# Editing a minibinder against a bacterial addiction module antidote protein

The target is a bacterial addiction module antidote protein: MSTEFTDYDTSEYLENEQDIIAYLNAIAEYDDPALMQAALGNVAKARGMTQIAKDAGVGRESLYKSLSKDGNPSFQTIAKVIHALGGRLTIQAA

The starting binder is: MRTVRVPRKEGIPASVFFEKEDGTVTVLVVEPGEPLRAFRAKSTRDSLEELAREFYRQQFGIDEIEIIN

Predicted complex (target, then binder):
Amino acid sequence: MSTEFTDYDTSEYLENEQDIIAYLNAIAEYDDPALMQAALGNVAKARGMTQIAKDAGVGRESLYKSLSKDGNPSFQTIAKVIHALGGRLTIQAA
Amino acid sequence: MRTVRVPRKEGIPASVFFEKEDGTVTVLVVEPGEPLRAFRAKSTRDSLEELAREFYRQQFGIDEIEIIN
């Protein structure tokens, strides 16, 4: 029996703090900065770029650009965004 | 909650599969520069690995993928 995969609204999935943190932690396991940057951008868009920027204390347009594919976000920006999302950076041994 | 990941490789988009306790599976396809795509399925008692292989076959026409637990 084939499993049916149906499209799902990403804003509904990435609205829950537990699911957001699980998603970001899963992406972190790739050890791939481009994927992590994309994931943070996806979460910020789903939660609302304006609200995340406000909570992180950064400009909305600056945040949008920094988290885009060609952006180069500072560590402070990344840390502030993660904190605004209810997360905290930790280091895990490989 | 259980997860598996499909690594990003040339021609193979990265995906994360989340299975919740009620058997619901969420699939997140992540590609730099592309919108996030999300899919949902109910588990059919197949392993999460088997669901991942079926997803890639159905959505991308890809039969061989690497799966990371």

Every structure and outcome here is a computer prediction, and none has been tested experimentally.

## Mutant 1

We begin with three binder edits: threonine 3 to arginine, lysine 20 to tyrosine and alanine 38 to threonine. Predicted binding is improved. Arg3 forms a salt bridge with target Glu29, while Tyr20 replaces a salt bridge to target Asp19 with a hydrogen bond. Thr38 keeps the backbone pairing with target Tyr8, adding a hydrogen bond to target Thr10 and contact with Tyr13. We cannot divide the credit, and all three edits enter our template, the best design so far.

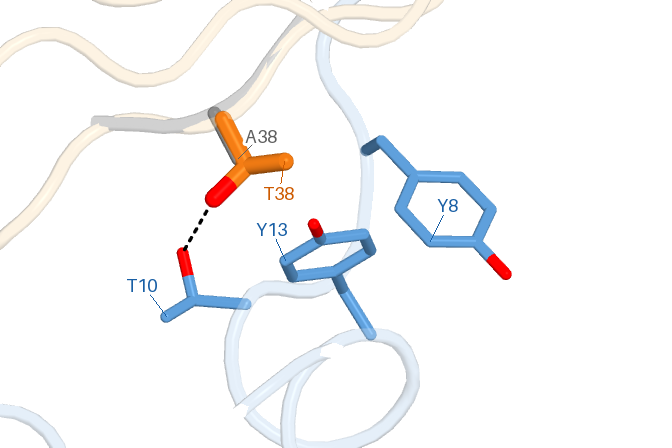
Alanine 38 to threonine, with the old side chain gray, the new one orange, and target Tyr8, Thr10 and Tyr13 blue. Throughout, dashed lines are the polar contacts of just the one model drawn; the text follows the consensus of the predictions, so the two can differ.

## Mutant 2

Serine 15 to alanine, on strand 2, leaves predicted binding essentially unchanged. This position hydrogen-bonds to target Tyr30 through its backbone, which probably explains why alanine serves equally well. The template keeps serine.

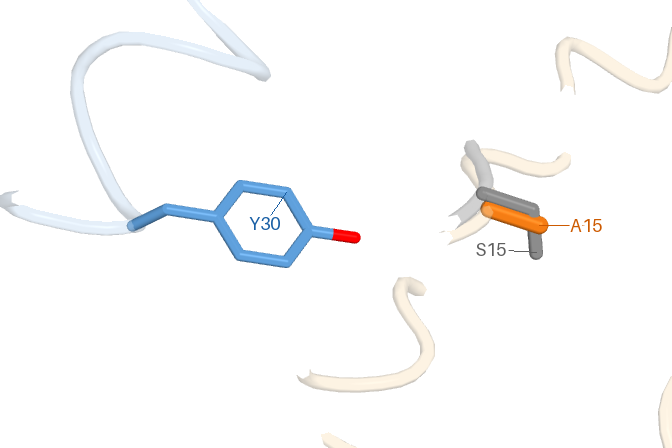
Serine 15 to alanine, beside target Tyr30.

## Mutant 3

With threonine 38 to arginine, on strand 4, computed binding goes down sharply. Threonine sits among target Tyr8, Thr10 and Tyr13, where a long, charged side chain may not fit. The mutant cannot be placed reliably, so we have no new contacts to inspect.

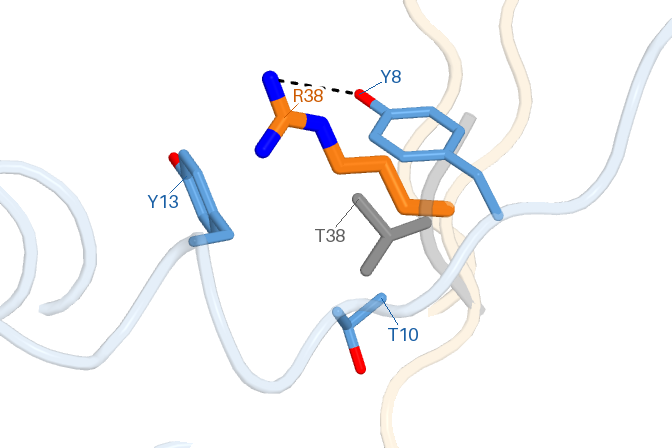
Threonine 38 to arginine, with target Tyr8, Thr10 and Tyr13.

## Mutant 4

On strand 3, threonine 26 to phenylalanine is predicted to be helpful. Threonine touches only target Tyr13, whereas the ring reaches Tyr8 as well, plausibly burying more of this aromatic patch. Binder Tyr20 also settles against target Tyr13. Phe26 joins the template.

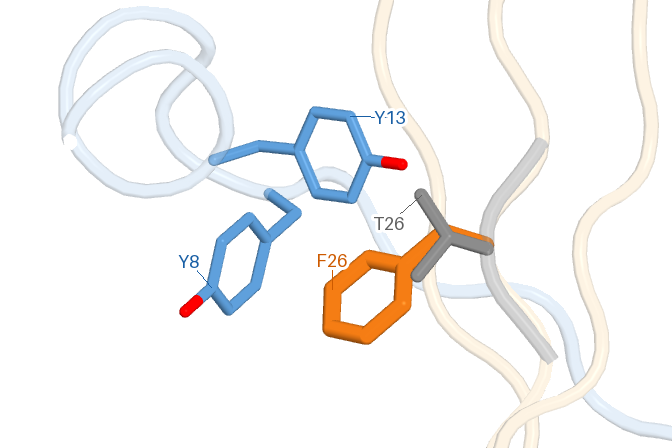
Threonine 26 to phenylalanine, beside target Tyr8 and Tyr13.

## Mutant 5

Now take arginine 37 to glutamine, threonine 38 to phenylalanine and glutamine 58 to glutamate together. The modelled interface deteriorates badly. Position 37 has little contact to lose, and position 58 switches its hydrogen bond from target Thr3 to Ser2. Phe38 keeps the backbone pairing, but both it and binder Leu36 lose hydrogen bonds to target Thr10. That makes position 38 a suspect, though the edits are not separated.

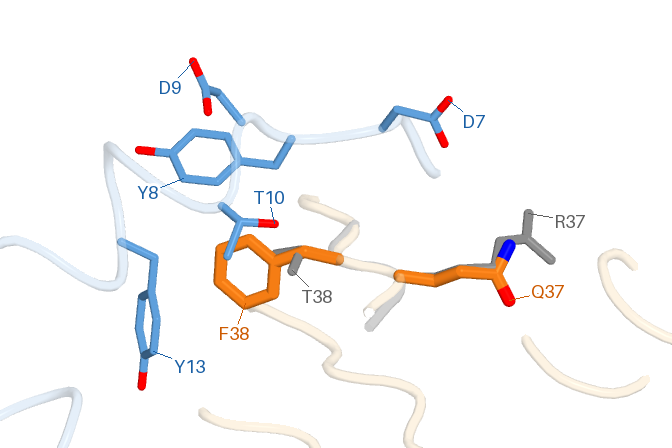
Threonine 38 to phenylalanine and arginine 37 to glutamine, with target Asp7, Tyr8, Thr10 and Tyr13.

## Mutant 6

Valine 30 to alanine greatly reduces predicted binding. From strand 3, valine nestles against target Tyr23, Ile27 and Leu35. Alanine reaches only the leucine, probably leaving this hydrophobic patch poorly covered.

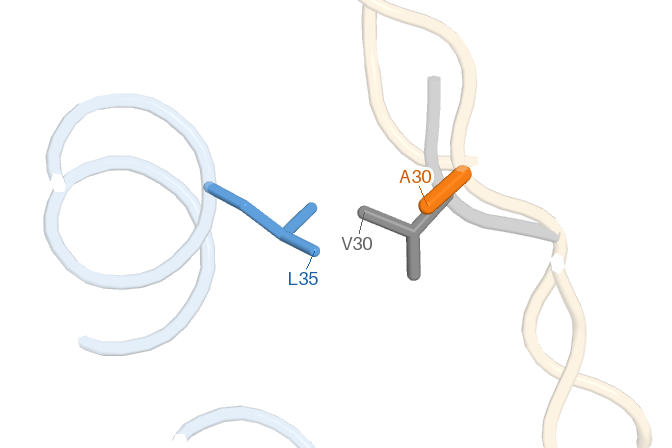
Valine 30 to alanine near target Leu35, with the old binder superimposed on the new pose.

## Mutant 7

Arginine 3 to valine, on strand 1, is predicted to be harmful. Arginine lies against target Ala26 and pairs with Glu29; valine merely grazes the alanine. Binder Arg5 loses its salt bridge to that glutamate too, so weaker charge pairing may be the cost.

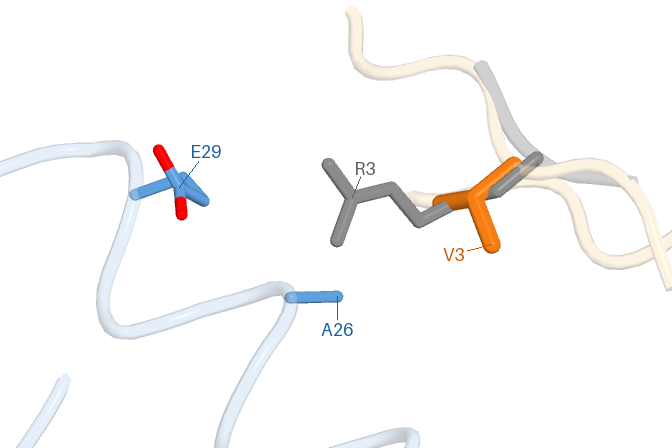
Arginine 3 to valine, beside target Ala26 and Glu29.

## Mutant 8

Here we combine phenylalanine 26 to threonine, valine 30 to alanine and threonine 38 to alanine. Computed binding falls steeply. Thr26 no longer reaches target Tyr8, Ala30 only skims its hydrophobic patch, and Ala38 loses the hydrogen bond to target Thr10. Ala30 is already very costly alone, so we cannot tell what the others add.

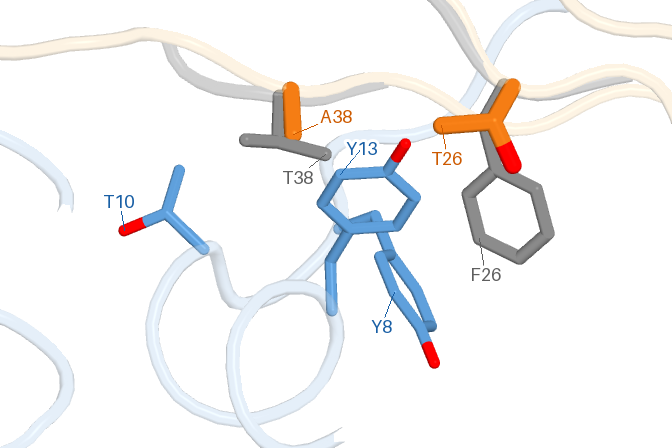
Threonine 38 to alanine and phenylalanine 26 to threonine, with target Tyr8, Thr10 and Tyr13.

## Mutant 9

In the binder's helix, phenylalanine 55 to valine is predicted to be very harmful. Both side chains touch target Phe5, but binder Val27 now loses its own contact with that ring. A large aromatic probably encloses it better.

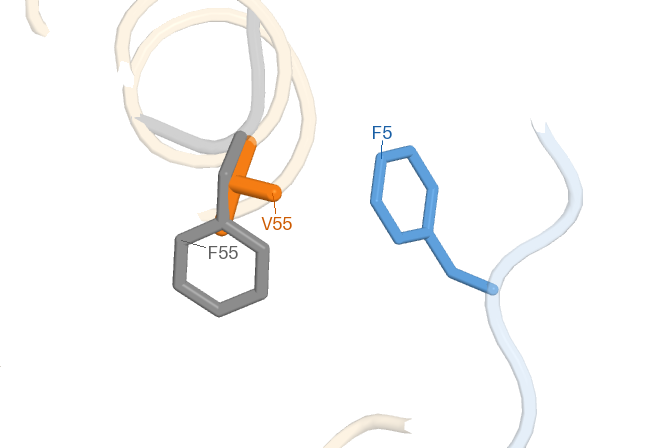
Phenylalanine 55 to valine, beside target Phe5.

## Mutant 10

Change tyrosine 20 to phenylalanine, on strand 2, and predicted binding is drastically reduced. Tyrosine hydrogen-bonds to target Tyr13 and Asp19, and the edit removes only its hydroxyl. Those polar links therefore look important, although the mutant yields no dependable structure of the complex to confirm this.

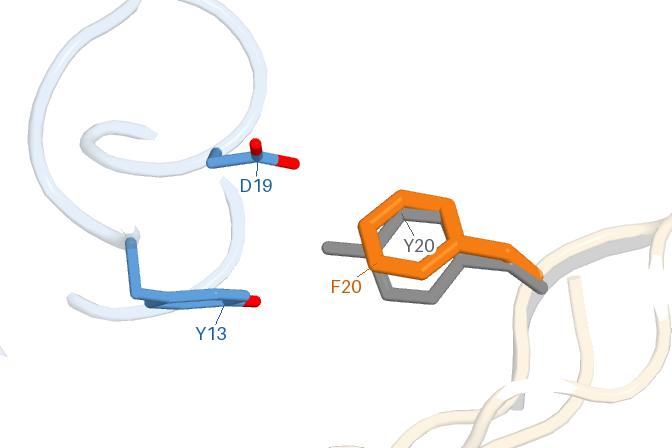
Tyrosine 20 to phenylalanine near target Tyr13 and Asp19, with the mutant superimposed on the template's pose.

## Mutant 11

With valine 30 to methionine, computed binding goes down. Methionine keeps target Ile27 and Leu35 but loses Tyr23, and nearby binder Pro32 comes away from target Ala34 and Leu35. Recall that alanine also fares poorly here: the site seems to select for size and shape.

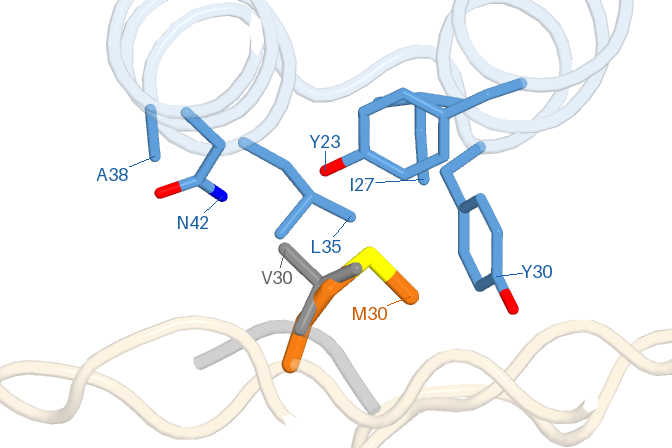
Valine 30 to methionine, among target residues including Tyr23, Ile27 and Leu35.

## Mutant 12

Phenylalanine 18 to valine, on strand 2, makes the modelled interface deteriorate severely. The ring rests on Ala22 and Tyr23 in a target helix, while valine only brushes target Tyr13. Binder Tyr20 also loses its hydrogen bond to target Asp19, suggesting that the ring helps position its neighbour.

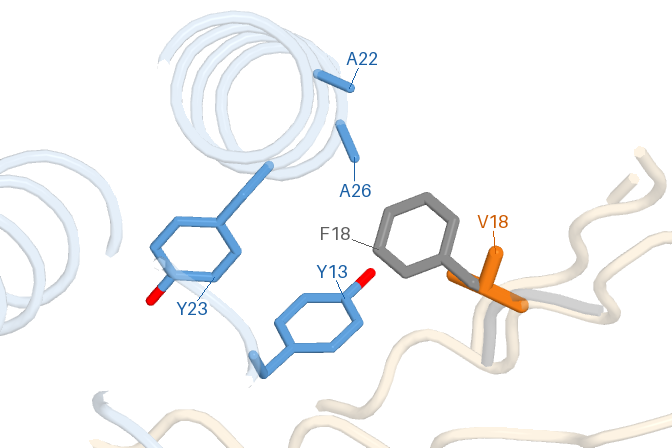
Phenylalanine 18 to valine, with target Tyr13, Ala22, Tyr23 and Ala26.

## Mutant 13

Next come arginine 5 to lysine, phenylalanine 26 to threonine and threonine 38 to alanine. Predicted binding is much reduced. Lys5 keeps the salt bridge to target Glu29 but lacks arginine's hydrogen bonds to the target backbone. The other edits again give up ring contact with target Tyr8 and hydrogen bonding to Thr10. Any of these losses could contribute.

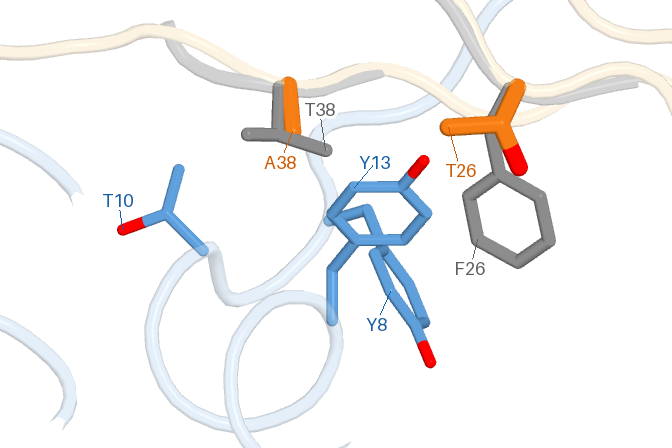
Threonine 38 to alanine and phenylalanine 26 to threonine, near target Tyr8, Thr10 and Tyr13.

## Mutant 14

Phenylalanine 18 to tyrosine lowers computed binding. Tyrosine gains hydrogen bonds to the backbone of target Ala22 and Tyr23, yet stops packing against the latter. Apparently those bonds do not repay the lost packing and the cost of taking a hydroxyl out of water.

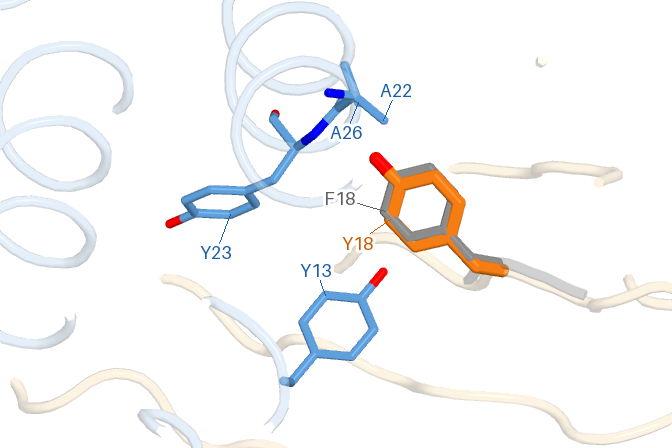
Phenylalanine 18 to tyrosine, with target Tyr13, Ala22, Tyr23 and Ala26.

## Mutant 15

Back on strand 1, arginine 5 to tyrosine is predicted to be strongly harmful. Arginine hydrogen-bonds to the backbone of target Ala26 and Glu29 and pairs with that glutamate's charge. Tyrosine retains only the contact with target Tyr30, and binder Val6 loses its backbone hydrogen bond there. A neutral ring seems a poor substitute for this polar network.

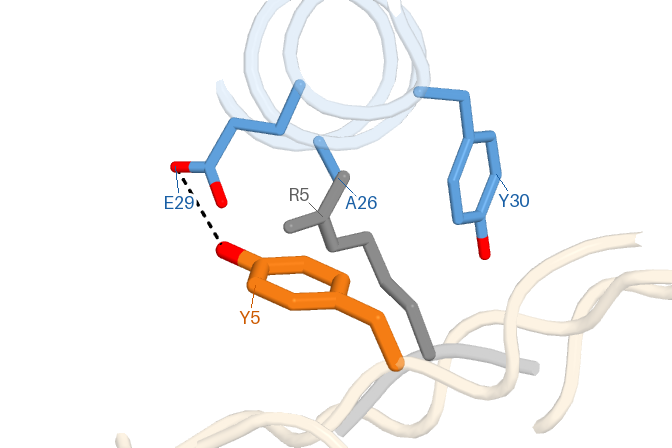
Arginine 5 to tyrosine, beside target Ala26, Glu29 and Tyr30.

## Mutant 16

After leucine 28 to phenylalanine, on strand 3, the modelled interface deteriorates. Either residue touches target Tyr13 and Tyr23, so look at the neighbours: binder Thr38 loses target Tyr13, and binder Leu36 loses its hydrogen bond to target Thr10. The bulkier ring may crowd them.

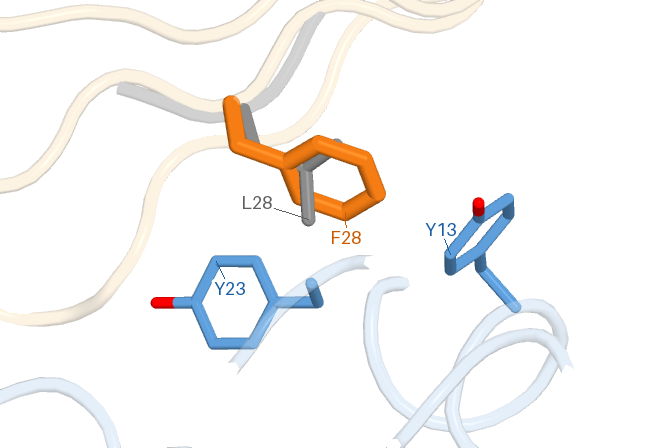
Leucine 28 to phenylalanine, beside target Tyr13 and Tyr23.

## Mutant 17

With alanine 14 to isoleucine, on strand 2, computed binding goes up. Contact shifts from target Leu35 to Tyr30, whose ring the larger side chain may cover well. Elsewhere, binder Arg37 gains a salt bridge to target Asp7 while binder Arg3 loses its own to target Glu29, so the cause may not be purely local. Ile14 joins the template.

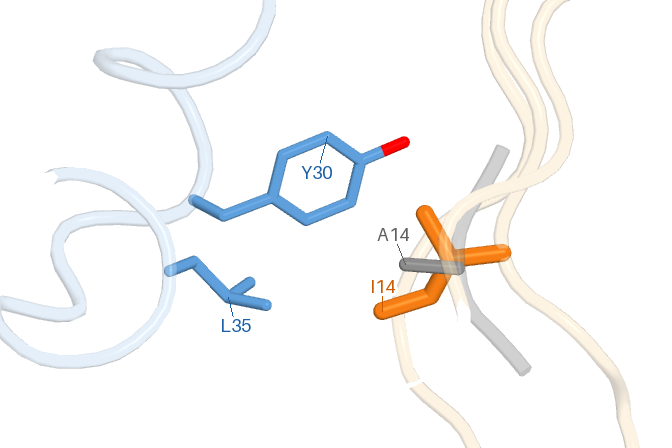
Alanine 14 to isoleucine, with target Tyr30 and Leu35.

## Mutant 18

Phenylalanine 55 to aspartate sharply reduces predicted binding. Aspartate still touches target Phe5, but a small, charged group is probably a poor partner for that nonpolar ring. Binder Gln58 also loses its hydrogen bond to the backbone of target Thr3.

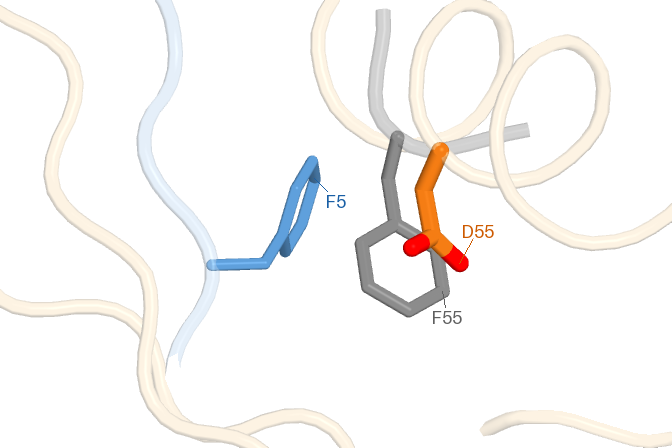
Phenylalanine 55 to aspartate, beside target Phe5.

## What this target wants from a binder

Our best design is mutant 17, which carries Arg3, Ile14, Tyr20, Phe26 and Thr38. Its predicted binding is greatly improved over the start.

Its sequence is: MRRVRVPRKEGIPISVFFEYEDGTVFVLVVEPGEPLRTFRAKSTRDSLEELAREFYRQQFGIDEIEIIN

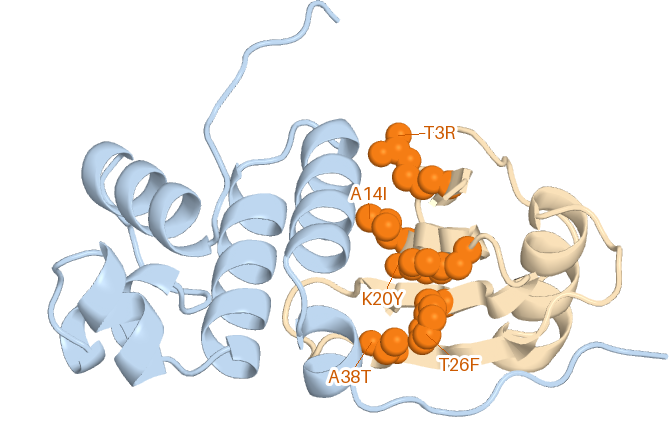
The final complex, with the target pale blue, the binder pale orange and side chains that differ from the start as orange spheres.

The predictions favor closely fitted hydrophobic side chains on the binder: Phe18 against target Ala22 and Tyr23, Phe26 across target Tyr8 and Tyr13, and Phe55 against target Phe5. Aliphatic residues suit the binder's other packing positions, with isoleucine at 14, leucine at 28 and valine at 30.

They also favor specific polar partners. Binder Tyr20 offers its hydroxyl to target Tyr13 and Asp19, and arginines at 3 and 5 sit near target Glu29, though only Arg5 keeps that salt bridge in the end. Strand 4 pairs with the backbone of target Thr6 and Tyr8. There, binder Thr38 also bonds to target Thr10, although its advantage over alanine is never tested alone.

In the binder, the predictions argue against shrinking 18, 30 or 55, enlarging 28, 30 or 38, adding polarity at 18 or 55, removing the hydroxyl at 20, and giving up the positive charge at 3 or 5.